Client: The target is a PadR family transcriptional regulator from Eubacteriales: MPKQALESLTESMFYLLMALTQGERCGTEITAFAAEITAGRVKIGPATLYTLLGKFEKEGLIAETSVLGCKRYYQITPAGRAAYTAECTRLQLCLQNAAAAAQGAFAPAALPGKELDAHDQSTLHPPLAAHPLPTV

The starting design is an 80-residue minibinder: SLLEREEKKLRELFKEIFRAFDPDFIDERMLEMIFDEEWFEVQEKIEDPEERKRIKKEFRKIFERVYKEEKKKAKEARAQ

Modelled complex:
Amino acid sequence: MPKQALESLTESMFYLLMALTQGERCGTEITAFAAEITAGRVKIGPATLYTLLGKFEKEGLIAETSVLGCKRYYQITPAGRAAYTAECTRLQLCLQNAAAAAQGAFAPAALPGKELDAHDQSTLHPPLAAHPLPTV
Amino acid sequence: SLLEREEKKLRELFKEIFRAFDPDFIDERMLEMIFDEEWFEVQEKIEDPEERKRIKKEFRKIFERVYKEEKKKAKEARAQ
């Protein structure tokens, strides 16, 4: 299977937990929440949904609270809320680092000897990317 | 027929699951969760309670068979 499936499941994990931070939901309500809050970008399919619900229940991140009719309802546990909060923190740090990079943090040094007129004292970096990341 | 359509849907579902996850990850608890959700959709198409009971037994047989078949295929594919 392609690696992209794993990346998609990670985002689905995040929105599944987010849906349950608001209260108990059944599986169809989880998929509806993910679609609504992302304006349709995140669509959790049945296979992904069942597998994640099972995985998270095994890991203690969610717990079944009731079965109403034939629908199972779930709640987030303290461990699940901690996992969700940790991901939120990680994402915030990523955005902070991106902002720092945009402000020139760790920018490569200007090349010596490239002195031009007053308005052209920029470095040899690409004109569109004022603070490029180092190439790997 | 209804059950033939549901068998095809179940086969596609398990193929997708086993593409994403190790076949041995799915335990009996997860199978119960999957069965209940899939049966919920089927039972809404059947109005007569006695027919629901009869068809549930047939659906469970199909569900178990498709699960075992697709798990075996997926384990063989991953072993290669």
């Amino acid at each position: 299977m392609p690696k992209q499936a794993l990346e998609s499941l990670t985002e689905s994990m995040f929105y599944l937990l987010m849906a349950l931070t608001q209260g108990e939901r059944c599986g169809t309500e989880i998929t509806a929440f993910a679609a609504e809050i992302t304006a349709g970008r995140v669509k959790i399919g049945p296979a992904t949904l069942y597998t994640l619900l099972g995985k998270f229940e095994k890991e203690g991140l969610i717990a079944e609270t009731s079965v109403l009719g034939c629908k199972r309802y779930y709640q987030i546990t303290p461990a699940g809320r901690a996992a969700y909060t940790a991901e939120c923190t990680r994402l915030q740090l990523c955005l902070q680092n991106a902002a720092a990079a945009a402000q020139g943090a760790f920018a490569p040094a200007a090349l010596p000897g490239k002195e031009l007129d007053a308005h052209d004292q920029s470095t040899l970096h690409p004109p569109l990317a004022a603070h490029p990341l180092p190439t790997v | 027929s209804l059950l033939e359509r549901e068998e095809k849907k179940l086969r596609e579902l398990f193929k997708e699951i086993f593409r994403a996850f190790d076949p041995d990850f799915i335990d009996e608890r997860m199978l119960e969760m999957i069965f209940d959700e899939e049966w919920f959709e089927v039972q809404e198409k059947i109005e007569d309670p006695e027919e629901r009971k009869r068809i549930k037994k047939e659906f469970r047989k199909i569900f178990e068979r498709v699960y075992k078949e697709e798990k075996k295929k997926a384990k063989e594919a991953r072993a290669q």

Consultant: All the structures and binding effects here are computed predictions, and none is an experimental measurement.

Client: With the starting design as the baseline, the first mutant is A20V. A20, in the binder's first helix, has no consistent contact with the target. True or false: A20V would favor binding.

Consultant: False; predicted binding is about the same. Valine finds no lasting partner either, so its extra methyl groups seem to add nothing to the interface. The baseline keeps A20.

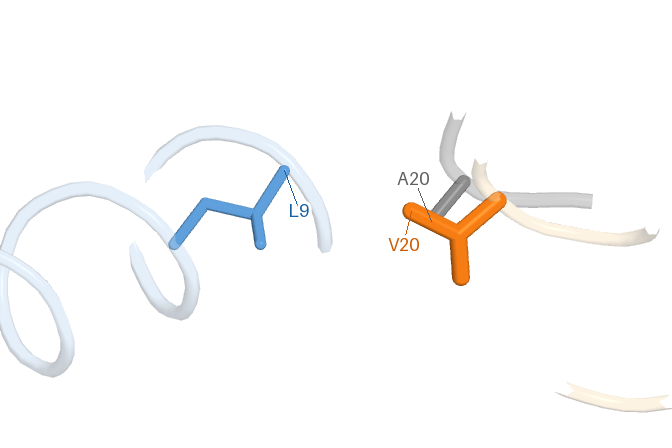
A20V beside target L9, with the old side chain in gray, the new one in orange and the target in blue. Only one of the repeated predictions is pictured each time, with dashes for its possible hydrogen bonds; the discussion ignores those that don't recur across predictions.

Client: E38, in the binder's second helix, lies against target Y50 and hydrogen bonds to it. What is the expected outcome of E38D?

Consultant: Binding is likely impaired, and the mutant has no reliable bound arrangement. Aspartate keeps the charge but is one methylene shorter, so it may fall short of the tyrosine. E38 stays.

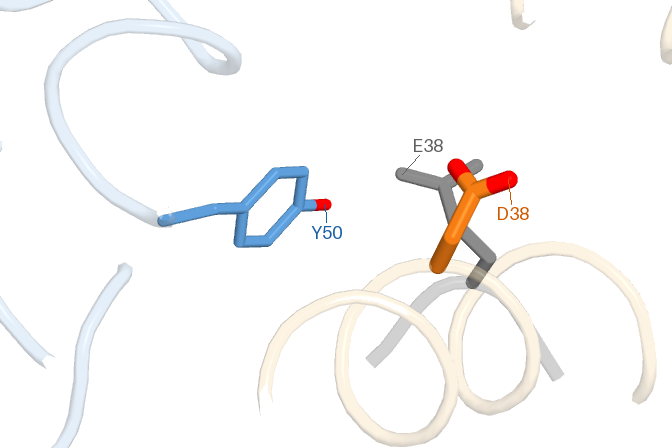
E38D with target Y50.

Client: Further along that helix, binder F40 rests on target C70 and K71. Does F40R help or hurt?

Consultant: It hurts, according to the prediction, and the binder's placement becomes uncertain. A flexible, charged arginine is probably a poor replacement for a flat nonpolar ring, especially beside the positive K71. F40 is retained.

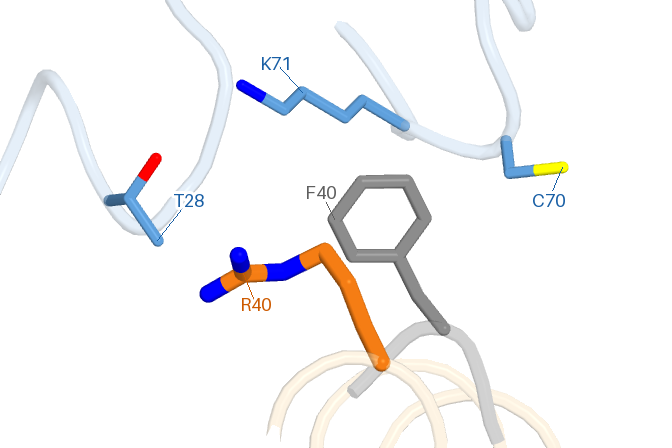
F40R with target T28, C70 and K71.

Client: L13, in the binder's first helix, nestles against P46, A47 and Y50 on a target helix. How would L13F change engagement with the target?

Consultant: It weakens the modelled engagement. No dependable complex emerges to show new contacts, but the rigid ring may be too bulky for a space that suits leucine. The baseline is unchanged.

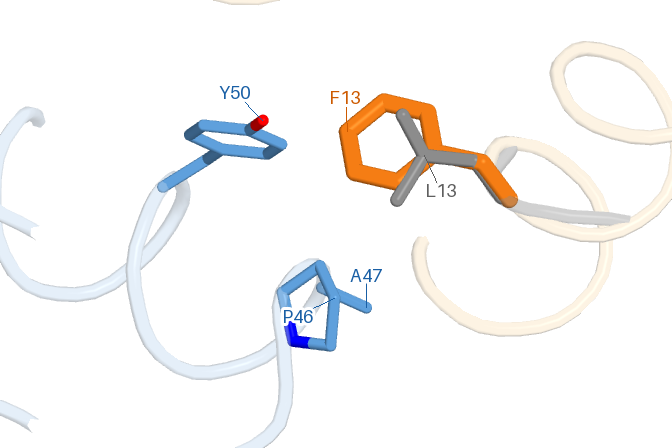
L13F laid onto the baseline's pose, with target P46, A47 and Y50.

Client: E37, in the binder's second helix, touches target Y50. Would E37F make the binder better?

Consultant: Probably, yes. Phenylalanine keeps Y50 and also reaches target G27, L53 and R72, while binder M33 shifts from target Y74 to Y50. The tyrosine ring and leucine offer a largely nonpolar surface, which an aromatic side chain plausibly covers better than a carboxylate. E37F joins the baseline.

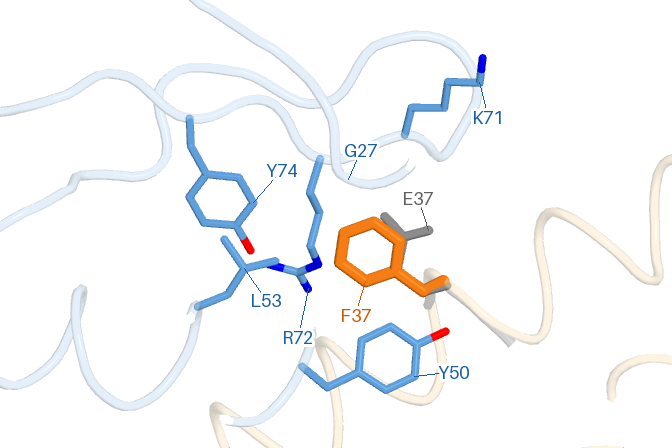
E37F with target G27, Y50, L53, K71, R72 and Y74.

Client: In this baseline, binder A20 makes a backbone-to-backbone hydrogen bond with target A5. Should A20L be considered a gain-of-binding mutant?

Consultant: Yes, it is predicted to gain binding. In place of that bond, leucine meets target A47 and T48, and neighboring binder F21 picks up target K55. Leucine apparently spans a gap to the target helix that alanine and valine are too short to cross. A20L is carried forward with E37F.

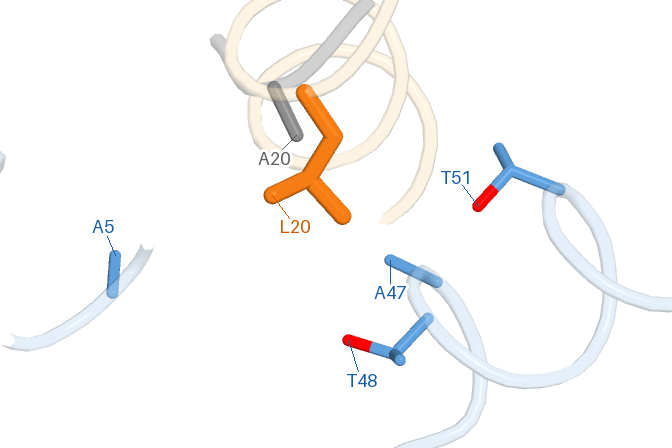
A20L with target A5, A47, T48 and T51.

Client: E32, in the binder's second helix, only grazes target R72. True or false: E32D would favor binding.

Consultant: False; computed binding is essentially unaffected. Aspartate brushes R72 just as lightly. This is the same shortening as E38D, but here there seems to be little interaction to lose. The baseline keeps E32.

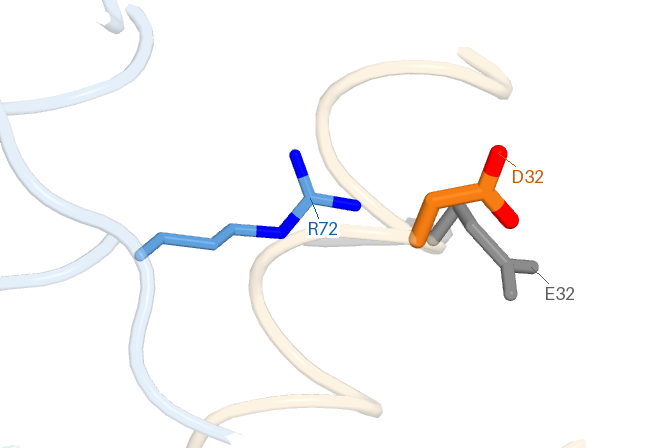
E32D with target R72.

Client: F21, in the loop after the binder's first helix, leans on target T51 and K55. What outcome should I expect from F21W?

Consultant: Binding is likely comparable to the baseline. Tryptophan holds both contacts and adds a hydrogen bond to T51. The cost of accommodating a larger ring may cancel any benefit from that bond. The substitution is not adopted.

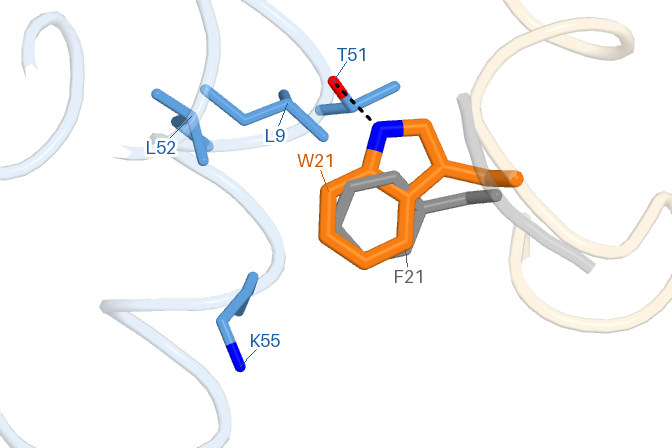
F21W with target L9, T51, L52 and K55.

Client: Binder F37 now sits against target Y50, L53 and R72. Does F37M help or hurt?

Consultant: It hurts predicted binding. Methionine touches the same residues, so the contacts alone don't explain the result. Perhaps a broad, rigid ring fits this surface more snugly than a flexible chain. F37 stays.

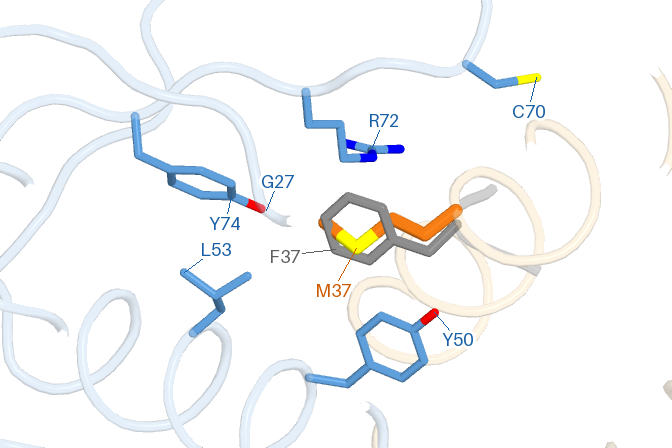
F37M with target G27, Y50, L53, C70, R72 and Y74.

Client: Binder L13 still contacts target P46, A47 and Y50. How would L13M change engagement?

Consultant: It sharply weakens the predicted engagement, leaving no trustworthy placement on the target. Methionine is nonpolar and close to leucine in volume. Together with L13F, that suggests the site depends on leucine's branched shape as well as its hydrophobicity. L13 is kept.

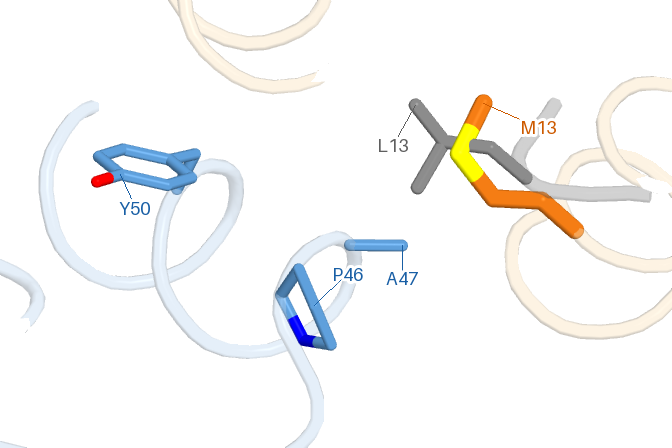
L13M with target P46, A47 and Y50.

Client: Binder L20 lies against target A47 and T48. Would L20V make the binder better?

Consultant: Probably not; it looks far worse, and the bound geometry becomes uncertain. Valine presumably lacks the reach, and it is also less favorable in a helix. The reference matters here: valine is about equal to alanine in the starting design, but now it replaces a side chain with contacts to lose. L20 remains.

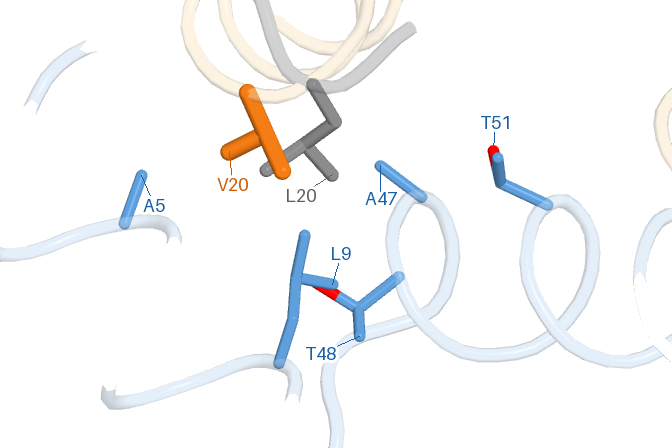
L20V with target A5, L9, A47, T48 and T51.

Client: M30, in the binder's second helix, covers target G54 and touches K58. Should M30H count as a gain-of-binding mutant?

Consultant: No, it is predicted to lose a great deal of binding. Histidine stays on G54 and hydrogen bonds to the backbone of target Y50, but gives up K58. Glycine leaves a shallow hollow on the target helix, which pliable methionine may fill better than a rigid polar ring. The baseline keeps M30.

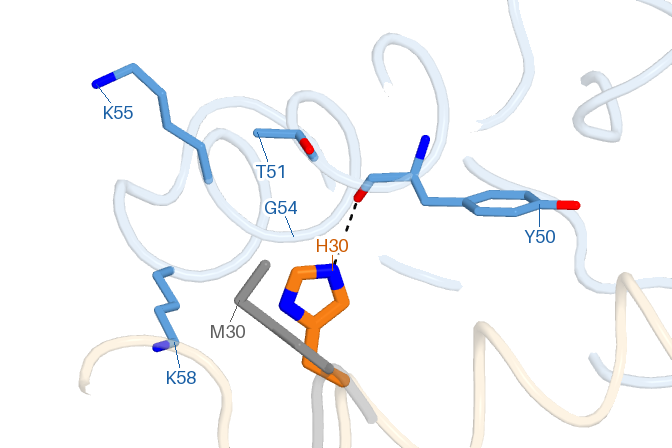
M30H with target Y50, T51, G54, K55 and K58.

Client: Back in the binder's loop, F21 contacts target T51 and K55. True or false: F21N would favor binding.

Consultant: True, in the prediction. Asparagine lets go of K55, but still touches T51 and hydrogen bonds to it. Tryptophan also bonds to T51 without any gain, so the advantage may come from making that bond with a small polar side chain well suited to a loop. F21N enters the baseline, giving A20L/F21N/E37F.

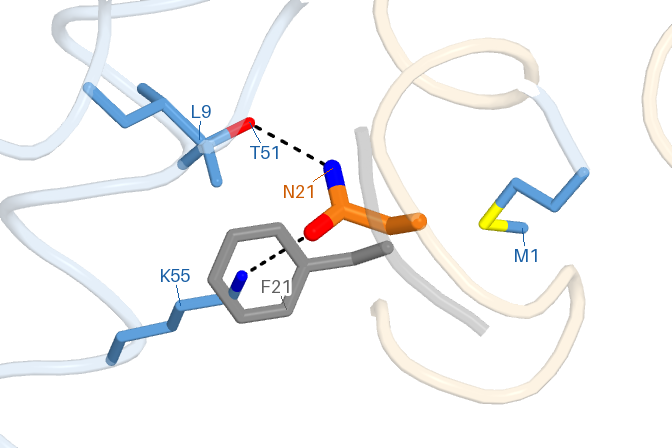
F21N with target M1, L9, T51 and K55.

Client: On this baseline, binder L13 has the same target partners, P46, A47 and Y50. What is the expected outcome of L13F here?

Consultant: Binding is likely to be severely impaired, again without a well-defined complex. The gains elsewhere apparently do nothing to make a ring acceptable at this position, and leucine stays.

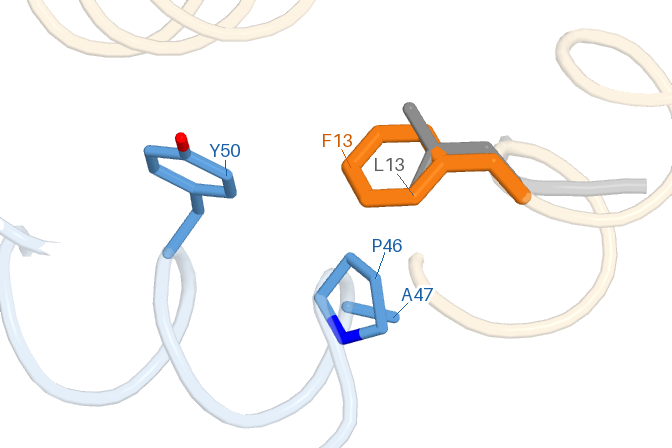
L13F with target P46, A47 and Y50.

Client: Binder F40 continues to rest on target C70 and K71. Does F40Y help or hurt?

Consultant: Neither, as modelled. Tyrosine preserves both contacts. Set beside F40R, this suggests that the aromatic ring is the useful part and an added hydroxyl is merely tolerated. The baseline retains F40.

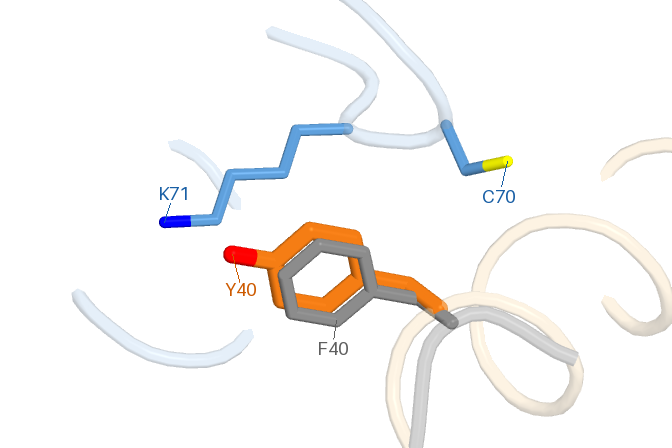
F40Y with target C70 and K71.

Client: R29, in the binder's second helix, lies along target E57 and forms salt bridges with E57 and E64, close to the target's positive R72. How would R29H change engagement?

Consultant: It leaves predicted engagement about the same. Histidine trades the salt bridges for a hydrogen bond to E57, and binder D36 settles against R72. Those contacts, with less repulsion from R72, may offset the lost attraction. R29 stays.

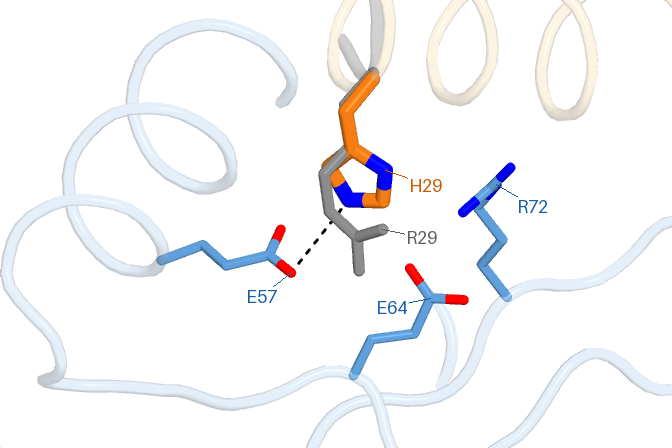
R29H with target E57, E64 and R72.

Client: I17, in the binder's first helix, touches target A47. Would I17E make the binder better?

Consultant: Probably not; it looks far worse, with no clear way of sitting on the target. The methyl group of A47 offers nothing to compensate a buried charge, and glutamate may also disrupt the nonpolar stripe that binder L13, I17 and L20 form along the helix. I17 is kept.

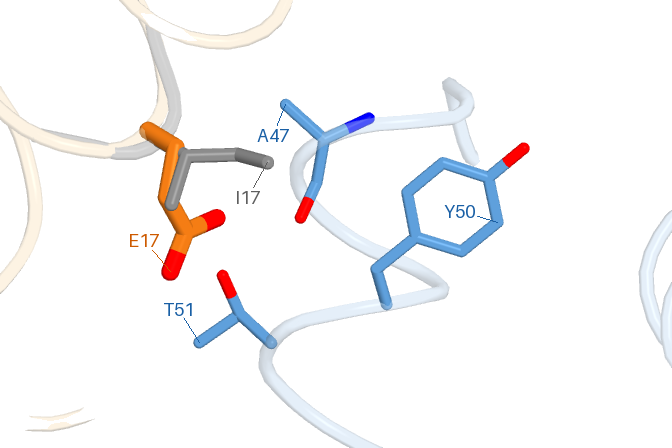
I17E laid onto the baseline's pose, with target A47, Y50 and T51.

Client: Which design comes out best overall?

Consultant: A20L/F21N/E37F is predicted to be far better than the starting design, and its interface is modelled with confidence. Its sequence is: SLLEREEKKLRELFKEIFRLNDPDFIDERMLEMIFDFEWFEVQEKIEDPEERKRIKKEFRKIFERVYKEEKKKAKEARAQ

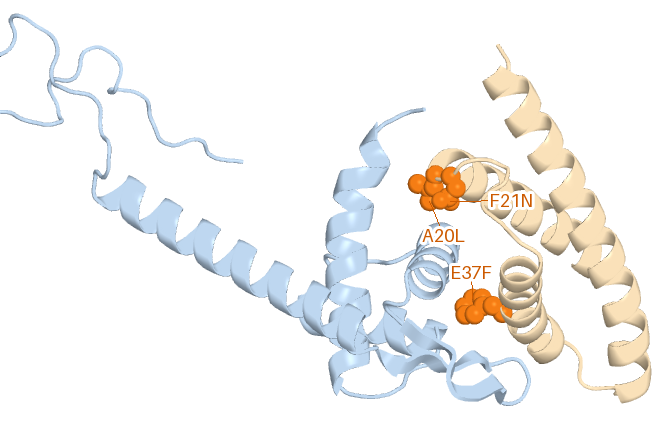
The final complex, with the target in pale blue, the binder in pale orange and the A20L/F21N/E37F side chains as orange spheres.

Client: What does this target want from a binder?

Consultant: The predictions favor closely fitted nonpolar side chains along the target helix that carries A47, Y50 and G54. On the binder's first helix, that means leucine at 13, isoleucine at 17 and the reach of leucine at 20, all converging on target A47. On the second, it means methionine at 30 over target G54, with phenylalanine at 37 and a hydrogen-bonding glutamate at 38 against target Y50. An aromatic ring at binder position 40 suits target C70 and K71, and a compact asparagine at binder position 21 suits target T51.

Binder positions 29 and 32 tolerate the substitutions tried. Binder E16, F25, D27, M33, I34 and D36 also contact the target, but no mutant tests their preferences.

Within the binder, the predictions disfavor reshaping L13, shortening L20 or E38, putting glutamate at 17 or histidine at 30, and giving up the ring at 37 or 40. Fit appears to matter more than simply adding a hydrogen bond, and even a conservative substitution can be costly at the center of this interface.